A nanobody against a MarR-type helix-turn-helix protein

How can a binder settle on a helical surface crowded with charges? At this site on an HTH MarR-type domain-containing protein from Bacilli, acidic side chains are interspersed with basic and hydrophobic ones, so covering the nonpolar parts means displacing water from polar neighbours that may then need new partners.

The target sequence was: MDLRKLSQLLYQIKIISQEGTALFEKKTGFSLTRYELLMFLSEHGECLQSQIQLEMKIDNAAISRHLKILEEKGYVIRKRNPENNREVFVLLSEKATKELAQCEKDHQNSNNSLCLSLSEKELIELTRLLDKLYQNTDE

The starting nanobody was: QWQLVESGGGLVQAGGSLRLSCTASGFDVRYYMMGWYRQTAGNEREWVAFILPNGATDYADSVKGRFTISRDNAKNTVYLQMNSLKPEDTAVYYCAAYNRYNGKTSWGQGTPVTVSS

Predicted starting complex, target first:
Amino acid sequence: MDLRKLSQLLYQIKIISQEGTALFEKKTGFSLTRYELLMFLSEHGECLQSQIQLEMKIDNAAISRHLKILEEKGYVIRKRNPENNREVFVLLSEKATKELAQCEKDHQNSNNSLCLSLSEKELIELTRLLDKLYQNTDE
Amino acid sequence: QWQLVESGGGLVQAGGSLRLSCTASGFDVRYYMMGWYRQTAGNEREWVAFILPNGATDYADSVKGRFTISRDNAKNTVYLQMNSLKPEDTAVYYCAAYNRYNGKTSWGQGTPVTVSS
């Protein structure tokens, strides 16, 4: 693939990501990053803030900012480890659990398409290709 | 730490059936895209099947209609049911899990399948 074709592809991904993120927030009321953060906590339970940062590849300043916003909205609870003041545990609040469930229910009941104009098969294939493009093997 | 353990491989006659299992630890298979790949000596790993968190599946053309991917959330296990096996299906089969948060693909160590004519 020559440089010009590569640059066109990367620019297309950039624009799709920007527009898709804005649409997600408009339709759901959550920034994509904060929604993924809440879903991470829902799936993994109580985590160290440093673990979330590492696992989601969110920089230190950004994770602190996102968690502060979520804490202020009552979506997460942060607990400092009494035996190690540098460790902060994070967990999902009951409020967040209920509101995430309602958000999903509202999405399913809506004819608004956050779904891409792709068939189920096309979505599976696109996801596979994006994973191939992004693949970061541990070796 | 995400770990995947495949089992169920072995020797089977052409036209036979085999079910592979992939038991996961460190994560819940319900929330992540899971897949099966296979590899013959000297070649790249070949995609076989995927299952998405919502249950949607897809298959490589060479196995479509013969193989079925499924999962049992209670056992944290993904399966590959392989029917109407052909000698061309002989390979080492690998389970894969895709971590959408960090872009890592986790692999099992593989389970060999030999289909004799």

Numbering runs sequentially along each chain and follows no antibody scheme. Each mutant was made from the running best and compared with it. All structures and outcomes here were computed, and none was measured at the bench.

The first mutant changed Tyr98 to Phe in CDR3 and ranked about level with the start. Either ring lay against target Asp131, which suggests that the hydroxyl contributed little. The starting design remained the running best.

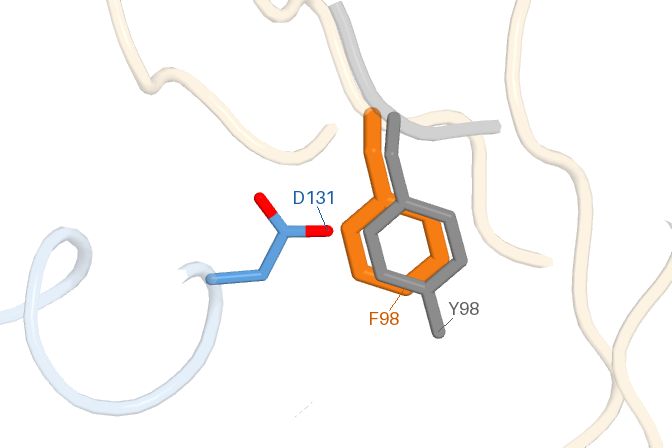
Tyr98 to Phe beside target Asp131, with the old side chain in gray, the new one in orange and the target in blue. Only one of the repeated predictions is pictured each time, with dashes for its possible hydrogen bonds; the description keeps to bonds found in a majority of the models.

Changing Asp28 to Pro in CDR1 gave a predicted gain. The aspartate had made no lasting contact, whereas the proline grazed target Glu43 and His44, and binder Tyr32 now packed against His44. Binder Ala56 lost contact with target Glu120, and binder Lys64 no longer sat near the like charge of target Lys121. Removing a negative charge near Glu43 may have helped, as may stiffening the loop. This became the running best.

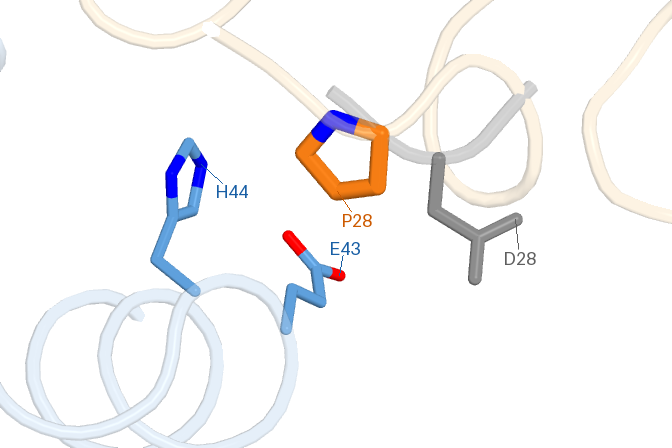
Asp28 to Pro, with target Glu43 and His44.

Tyr31 to Lys and Tyr32 to Glu in CDR1, with Phe50 to Asn in CDR2, made predicted binding much weaker. The three rings had met target Glu43, His44 and Arg128 respectively, with Tyr32 also supplying a hydrogen bond. The mutant could not be placed reliably on the target. Lost aromatic surface is a plausible cause, though no single change can be blamed.

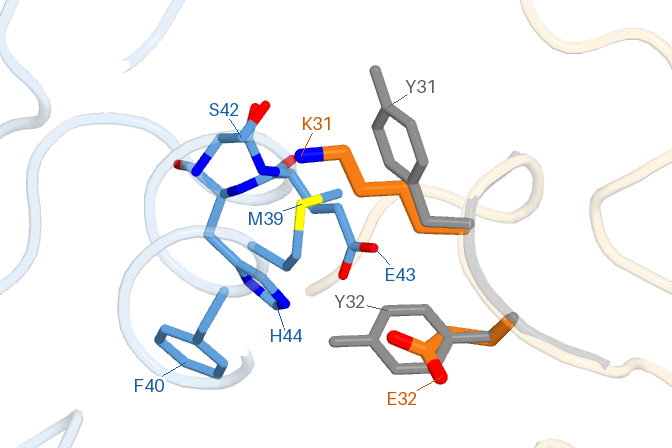
Tyr32 to Glu and Tyr31 to Lys, laid onto the earlier pose beside target Phe40, Glu43 and His44.

With Thr57 to Ala in CDR2, plus Tyr98 to Phe and Gly103 to Ala in CDR3, computed binding held about steady. Position 57 still only brushed target Ile124, and the ring at 98 stayed on target Asp131. Ala103 rested against target Tyr134, which glycine had scarcely reached, while binder Lys64 returned to the vicinity of target Lys121. The combination was not kept.

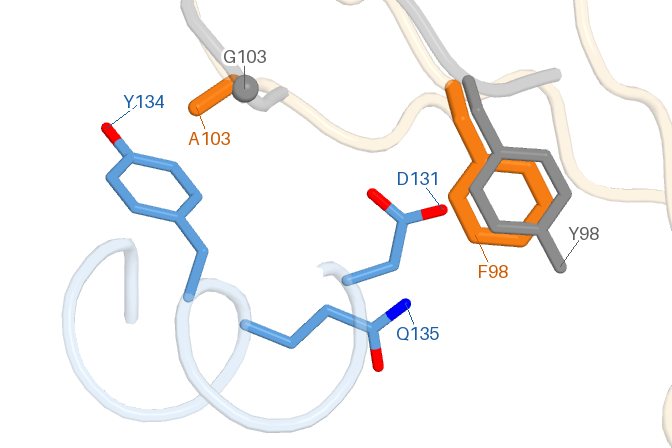
Tyr98 to Phe and Gly103 to Ala, with target Asp131, Tyr134 and Gln135.

Tyr31 to His, Phe50 to Val and Leu52 to His together produced a large predicted loss. The original side chains had covered target Glu43, Arg128 and Ile124 respectively, and no dependable pose emerged without them. Shrinking one hydrophobic CDR2 residue and making another polar may have spoiled the fit along that helix, but the CDR1 change could also have contributed.

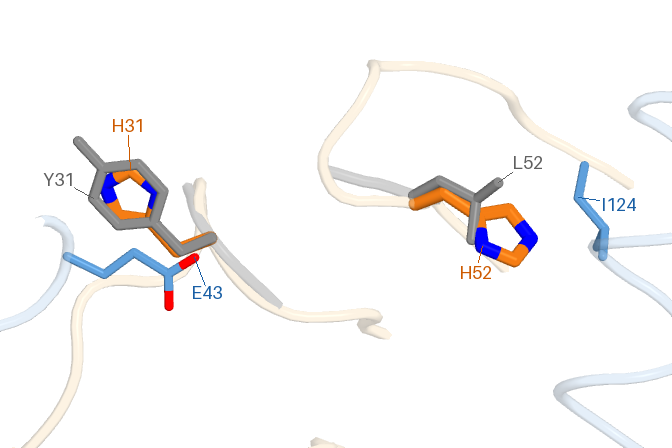
Leu52 to His and Tyr31 to His, superimposed on the earlier pose with target Glu43 and Ile124.

Gly103 to Ala on its own left the ranking essentially unchanged. Here alanine, like glycine, only skimmed target Tyr134. Binder Lys104 picked up contact with target Asn136, but binder Thr105 lost a hydrogen bond to target Gln135 and binder Lys64 approached target Lys121. These shifts may have cancelled out, and the running best kept its glycine.

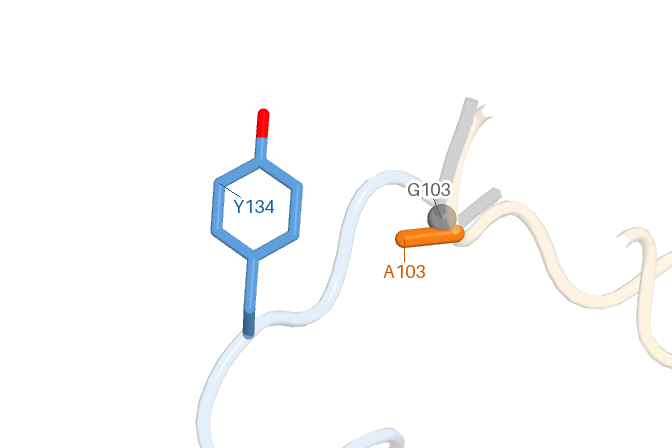
Gly103 to Ala, with target Tyr134.

The Tyr101 to Trp mutant in CDR3 was expected to be a weaker binder. Tyrosine had nestled among target Glu36, Phe40 and Met56 while hydrogen bonding to target Glu43. Tryptophan is bulkier and holds its donor in a different place, so it may have been unable to do both jobs, although the pose was too uncertain to show this.

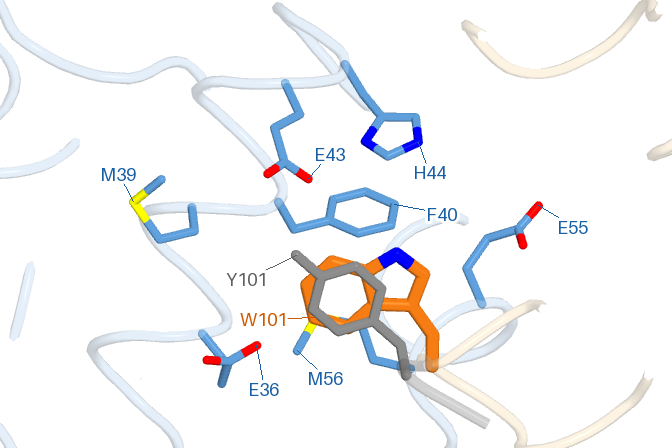
Tyr101 to Trp among target residues including Glu36, Phe40, Glu43 and Met56.

Combining Tyr98 to Val, Tyr101 to Phe and Gly103 to Glu sent computed binding sharply down. This removed the ring lying on target Asp131 and the hydroxyl available to target Glu43, and it put an acid where glycine had skirted target Tyr134. Any of these could have hurt, and there was no trustworthy pose to distinguish them.

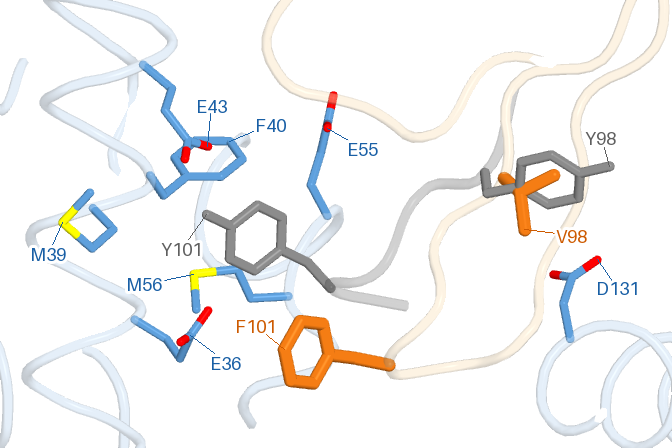
Tyr101 to Phe and Tyr98 to Val, laid onto the earlier pose near target Phe40, Glu43, Met56 and Asp131.

Asn102 to Glu, also in CDR3, ranked far lower. The asparagine had hydrogen bonded to the backbone of target Glu55 and leaned on target Lys57, while its own backbone bonded to Lys57 and target Tyr134. The mutant's placement was uncertain. Glutamate is longer and cannot donate a side-chain hydrogen bond, so it probably could not reproduce that close fit.

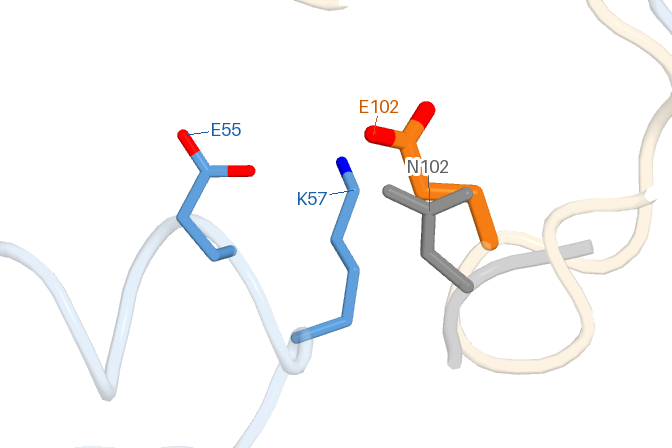
Asn102 to Glu, with target Glu55 and Lys57.

When Tyr31 to His was made alone, predicted binding was weaker. Tyrosine had rested against target Glu43, and histidine yielded no well-defined complex. The smaller, more polar ring perhaps offered too little packing surface. The loss was milder than when positions 50 and 52 changed as well, suggesting that the CDR2 pair had carried a cost of its own.

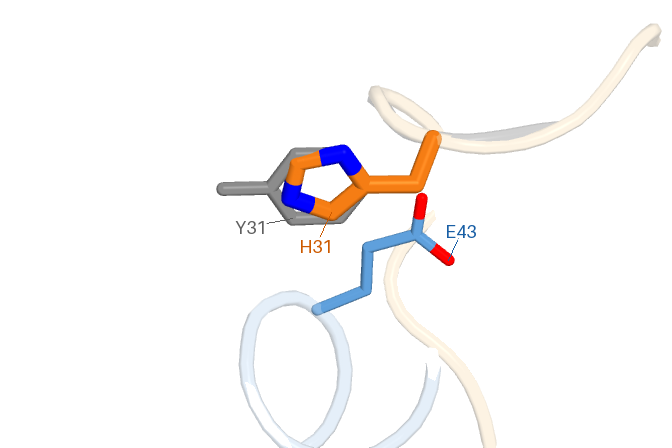
Tyr31 to His, with target Glu43.

Changing Asn54 to Ile in CDR2 brought a large predicted loss. The asparagine had formed a hydrogen bond with target Glu120, and the mutant found no convincing pose. A branched hydrocarbon has nothing to offer a carboxylate in exchange for its water, which would explain a preference for a polar residue here.

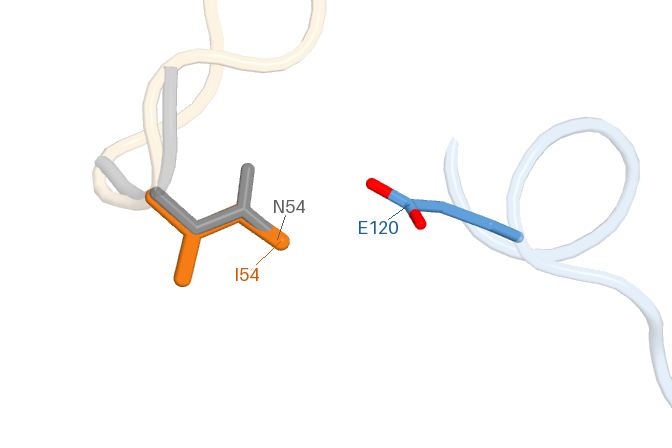
Asn54 to Ile, overlaid on the earlier pose beside target Glu120.

Tyr101 to Phe by itself ranked lower. Phenylalanine retains the ring that had contacted target Glu36, Phe40 and Met56, but has no hydroxyl for target Glu43, and the pose became unreliable. Together with the tryptophan result, this suggests that the position needed both a ring of suitable size and a well-placed donor. The same change had been tolerated at position 98, where tyrosine only packed.

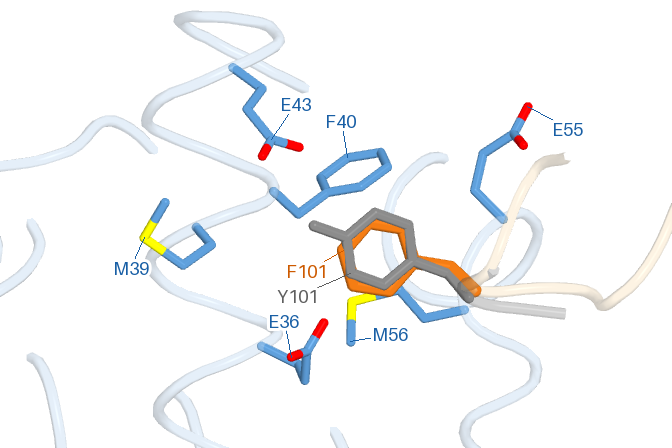
Tyr101 to Phe, with target residues including Glu36, Phe40, Glu43 and Met56.

A mutant carrying Tyr32 to Pro, Tyr101 to Arg and Asn102 to Ser was expected to be a far weaker binder. The replaced residues had hydrogen bonded to target His44, Glu43 and the Glu55 backbone respectively. Arginine might seem a natural partner for this acidic patch, but its charge apparently could not make up for the combined disruption. The geometry was unresolved, and the Asp28 to Pro design remained the running best.

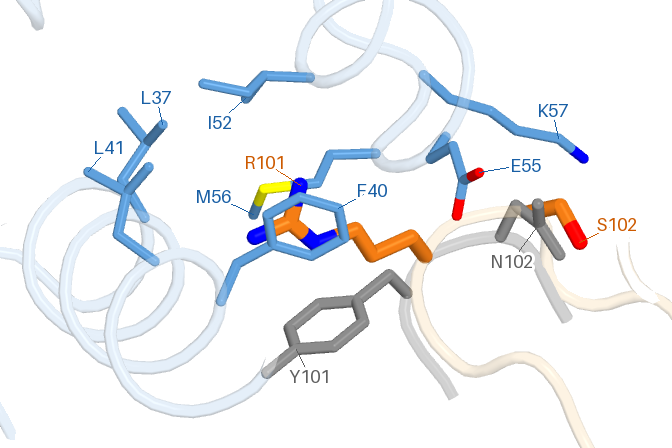
Tyr101 to Arg and Asn102 to Ser, laid onto the earlier pose near target Phe40, Glu55, Met56 and Lys57.

With Thr57 to Ala, Arg100 to Asn and Gly103 to Ala, computed binding went up. In CDR3, Arg100 had formed a salt bridge with target Glu43, whereas Asn100 merely grazed target Glu36. Ala103 packed against target Tyr134, and Ala57 stayed at the fringe of target Ile124. Binder Ala56 and Asp58 gained contacts with target Glu120 and Lys121 respectively, although binder Lys64 again neared Lys121 and binder Thr105 lost its bond to target Gln135.

The salt bridge was evidently dispensable in this setting, perhaps because a shorter side chain let the loops seat better. Both alanines had appeared in neutral mutants, but Arg100 to Asn was never made alone, so the gain belongs to the combination. All three changes entered the running best.

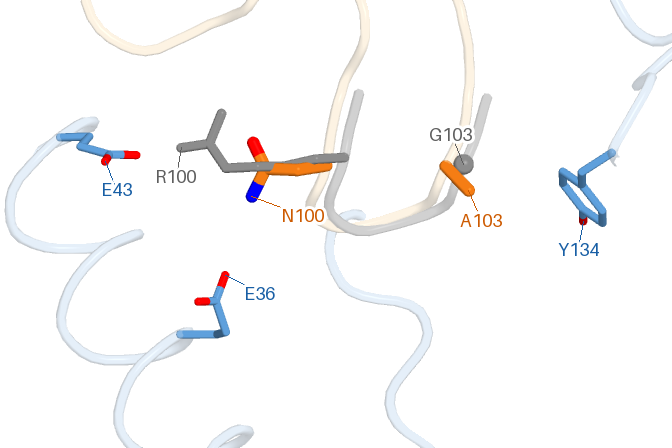
Gly103 to Ala and Arg100 to Asn, with target Glu36, Glu43 and Tyr134.

Tyr31 to Leu, Phe50 to Leu and Asp58 to Gly together ranked far lower. Leu31 still met target Glu43, and Leu50 still met target Ile124 and Arg128. Asp58 had lain against target Lys121 and Ile124, whereas glycine hardly reached Ile124, and binder Tyr98 lost contact with target Thr127. Smaller side chains may have thinned the packing even where they touched the same partners, though their separate costs are unknown.

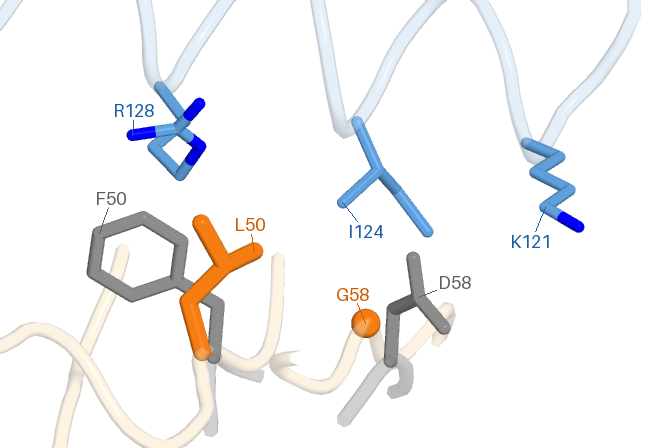
Phe50 to Leu and Asp58 to Gly, with target Lys121, Ile124 and Arg128.

Asn102 to Thr made predicted binding much weaker. Threonine stayed against target Lys57 but lost both the hydrogen bond to the target Glu55 backbone and its own backbone bond to Lys57. Next door, binder Tyr101 lost a bond to the backbone of target Phe40. As with glutamate, being polar seems to have been insufficient without the reach and geometry of the asparagine amide.

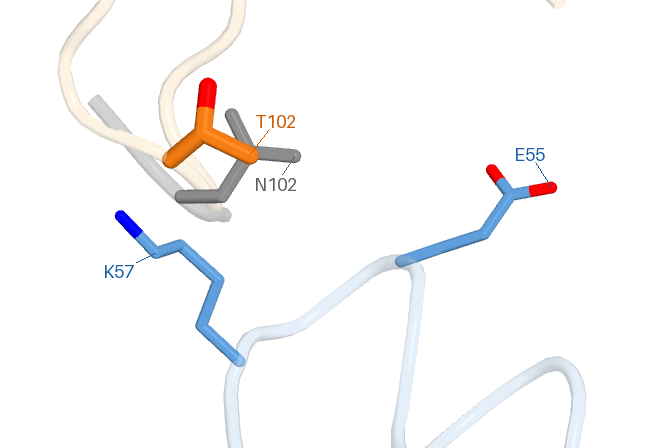
Asn102 to Thr, with target Glu55 and Lys57.

The Val29 to Phe mutant in CDR1 was expected to be a stronger binder. Neither side chain made a persistent contact with the target. However, binder Pro28 now packed against target Glu43 and His44, and binder Asn99 gained a hydrogen bond to target Glu55. The effect was presumably indirect, with the larger residue adjusting how the loops were supported. This became the running best.

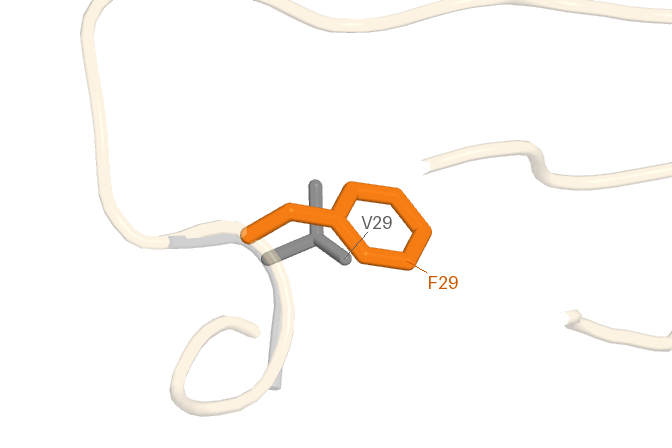
Val29 to Phe, with no target residue near enough to be drawn.

Tyr31 to Ser, Phe50 to Tyr and Asn100 to Val amounted to a large predicted loss. Ser31 traded packing on target Glu43 for a hydrogen bond, Tyr50 stayed on target Ile124 and Arg128, and Val100 lost the slight contact with target Glu36. Binder Tyr101 gained a bond to Glu36, and binder Lys104 reached target Tyr134. Against that, binder Tyr32 lost its packing and hydrogen bond with target His44, and binder Asn99 lost its bond to target Glu55. Those losses may have outweighed the new contacts, but cannot be traced to one change.

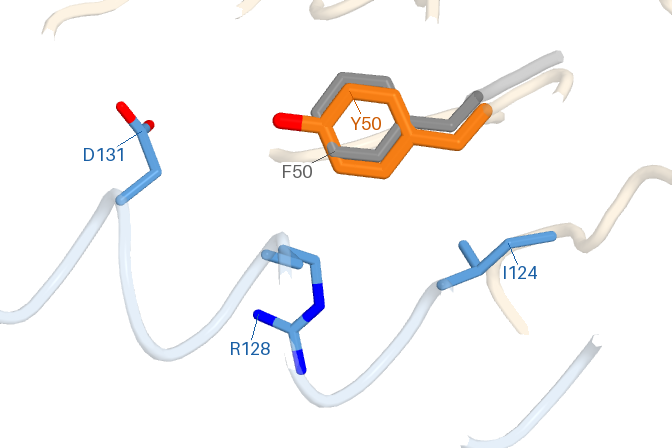
Phe50 to Tyr, with target Ile124, Arg128 and Asp131.

The best design overall carried Asp28 to Pro, Val29 to Phe, Thr57 to Ala, Arg100 to Asn and Gly103 to Ala. It ranked far higher than the start, and its interface was predicted with confidence.

Its sequence was: QWQLVESGGGLVQAGGSLRLSCTASGFPFRYYMMGWYRQTAGNEREWVAFILPNGAADYADSVKGRFTISRDNAKNTVYLQMNSLKPEDTAVYYCAAYNNYNAKTSWGQGTPVTVSS

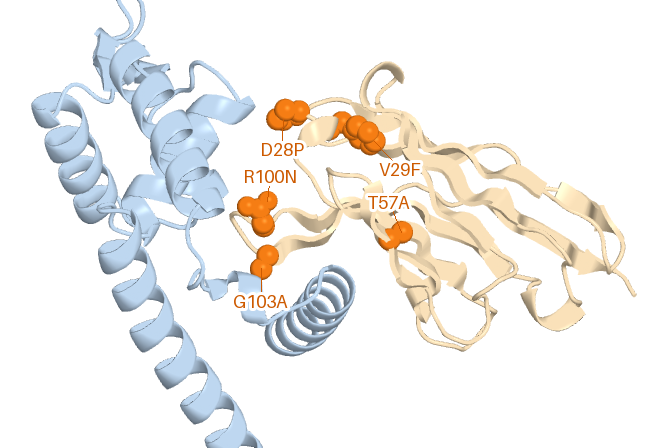
The final complex, with the target in pale blue, the binder in pale orange and the side chains that differ from the start as orange spheres.

For this target, the predictions favor a CDR3 built around Tyr101, whose ring packs against target Glu36, Phe40 and Met56 while it bonds to Glu43, and Asn102, which bonds to the target Glu55 backbone and Lys57. In CDR1 they favor Pro28 and tyrosines at 31 and 32 over target Glu43 and His44, with Phe29 apparently helping indirectly. Along the target helix from Glu120 to Asp131, they favor a hydrogen-bonding Asn54 and accept either Tyr or Phe at 98. Binder Met33, Trp47, Phe50, Leu52 and Asp58 supply further packing there, though the first two were never varied and the others, like Tyr32, changed only in combinations.

The predictions argue against removing the hydroxyl or enlarging the ring at 101, replacing the amides at 54 and 102, swapping Tyr31 for histidine, or trimming several packing side chains at once. Despite the site's many acids, they did not require a positive charge at 100, and the preferred design met those acids mainly with rings and neutral hydrogen-bonding groups.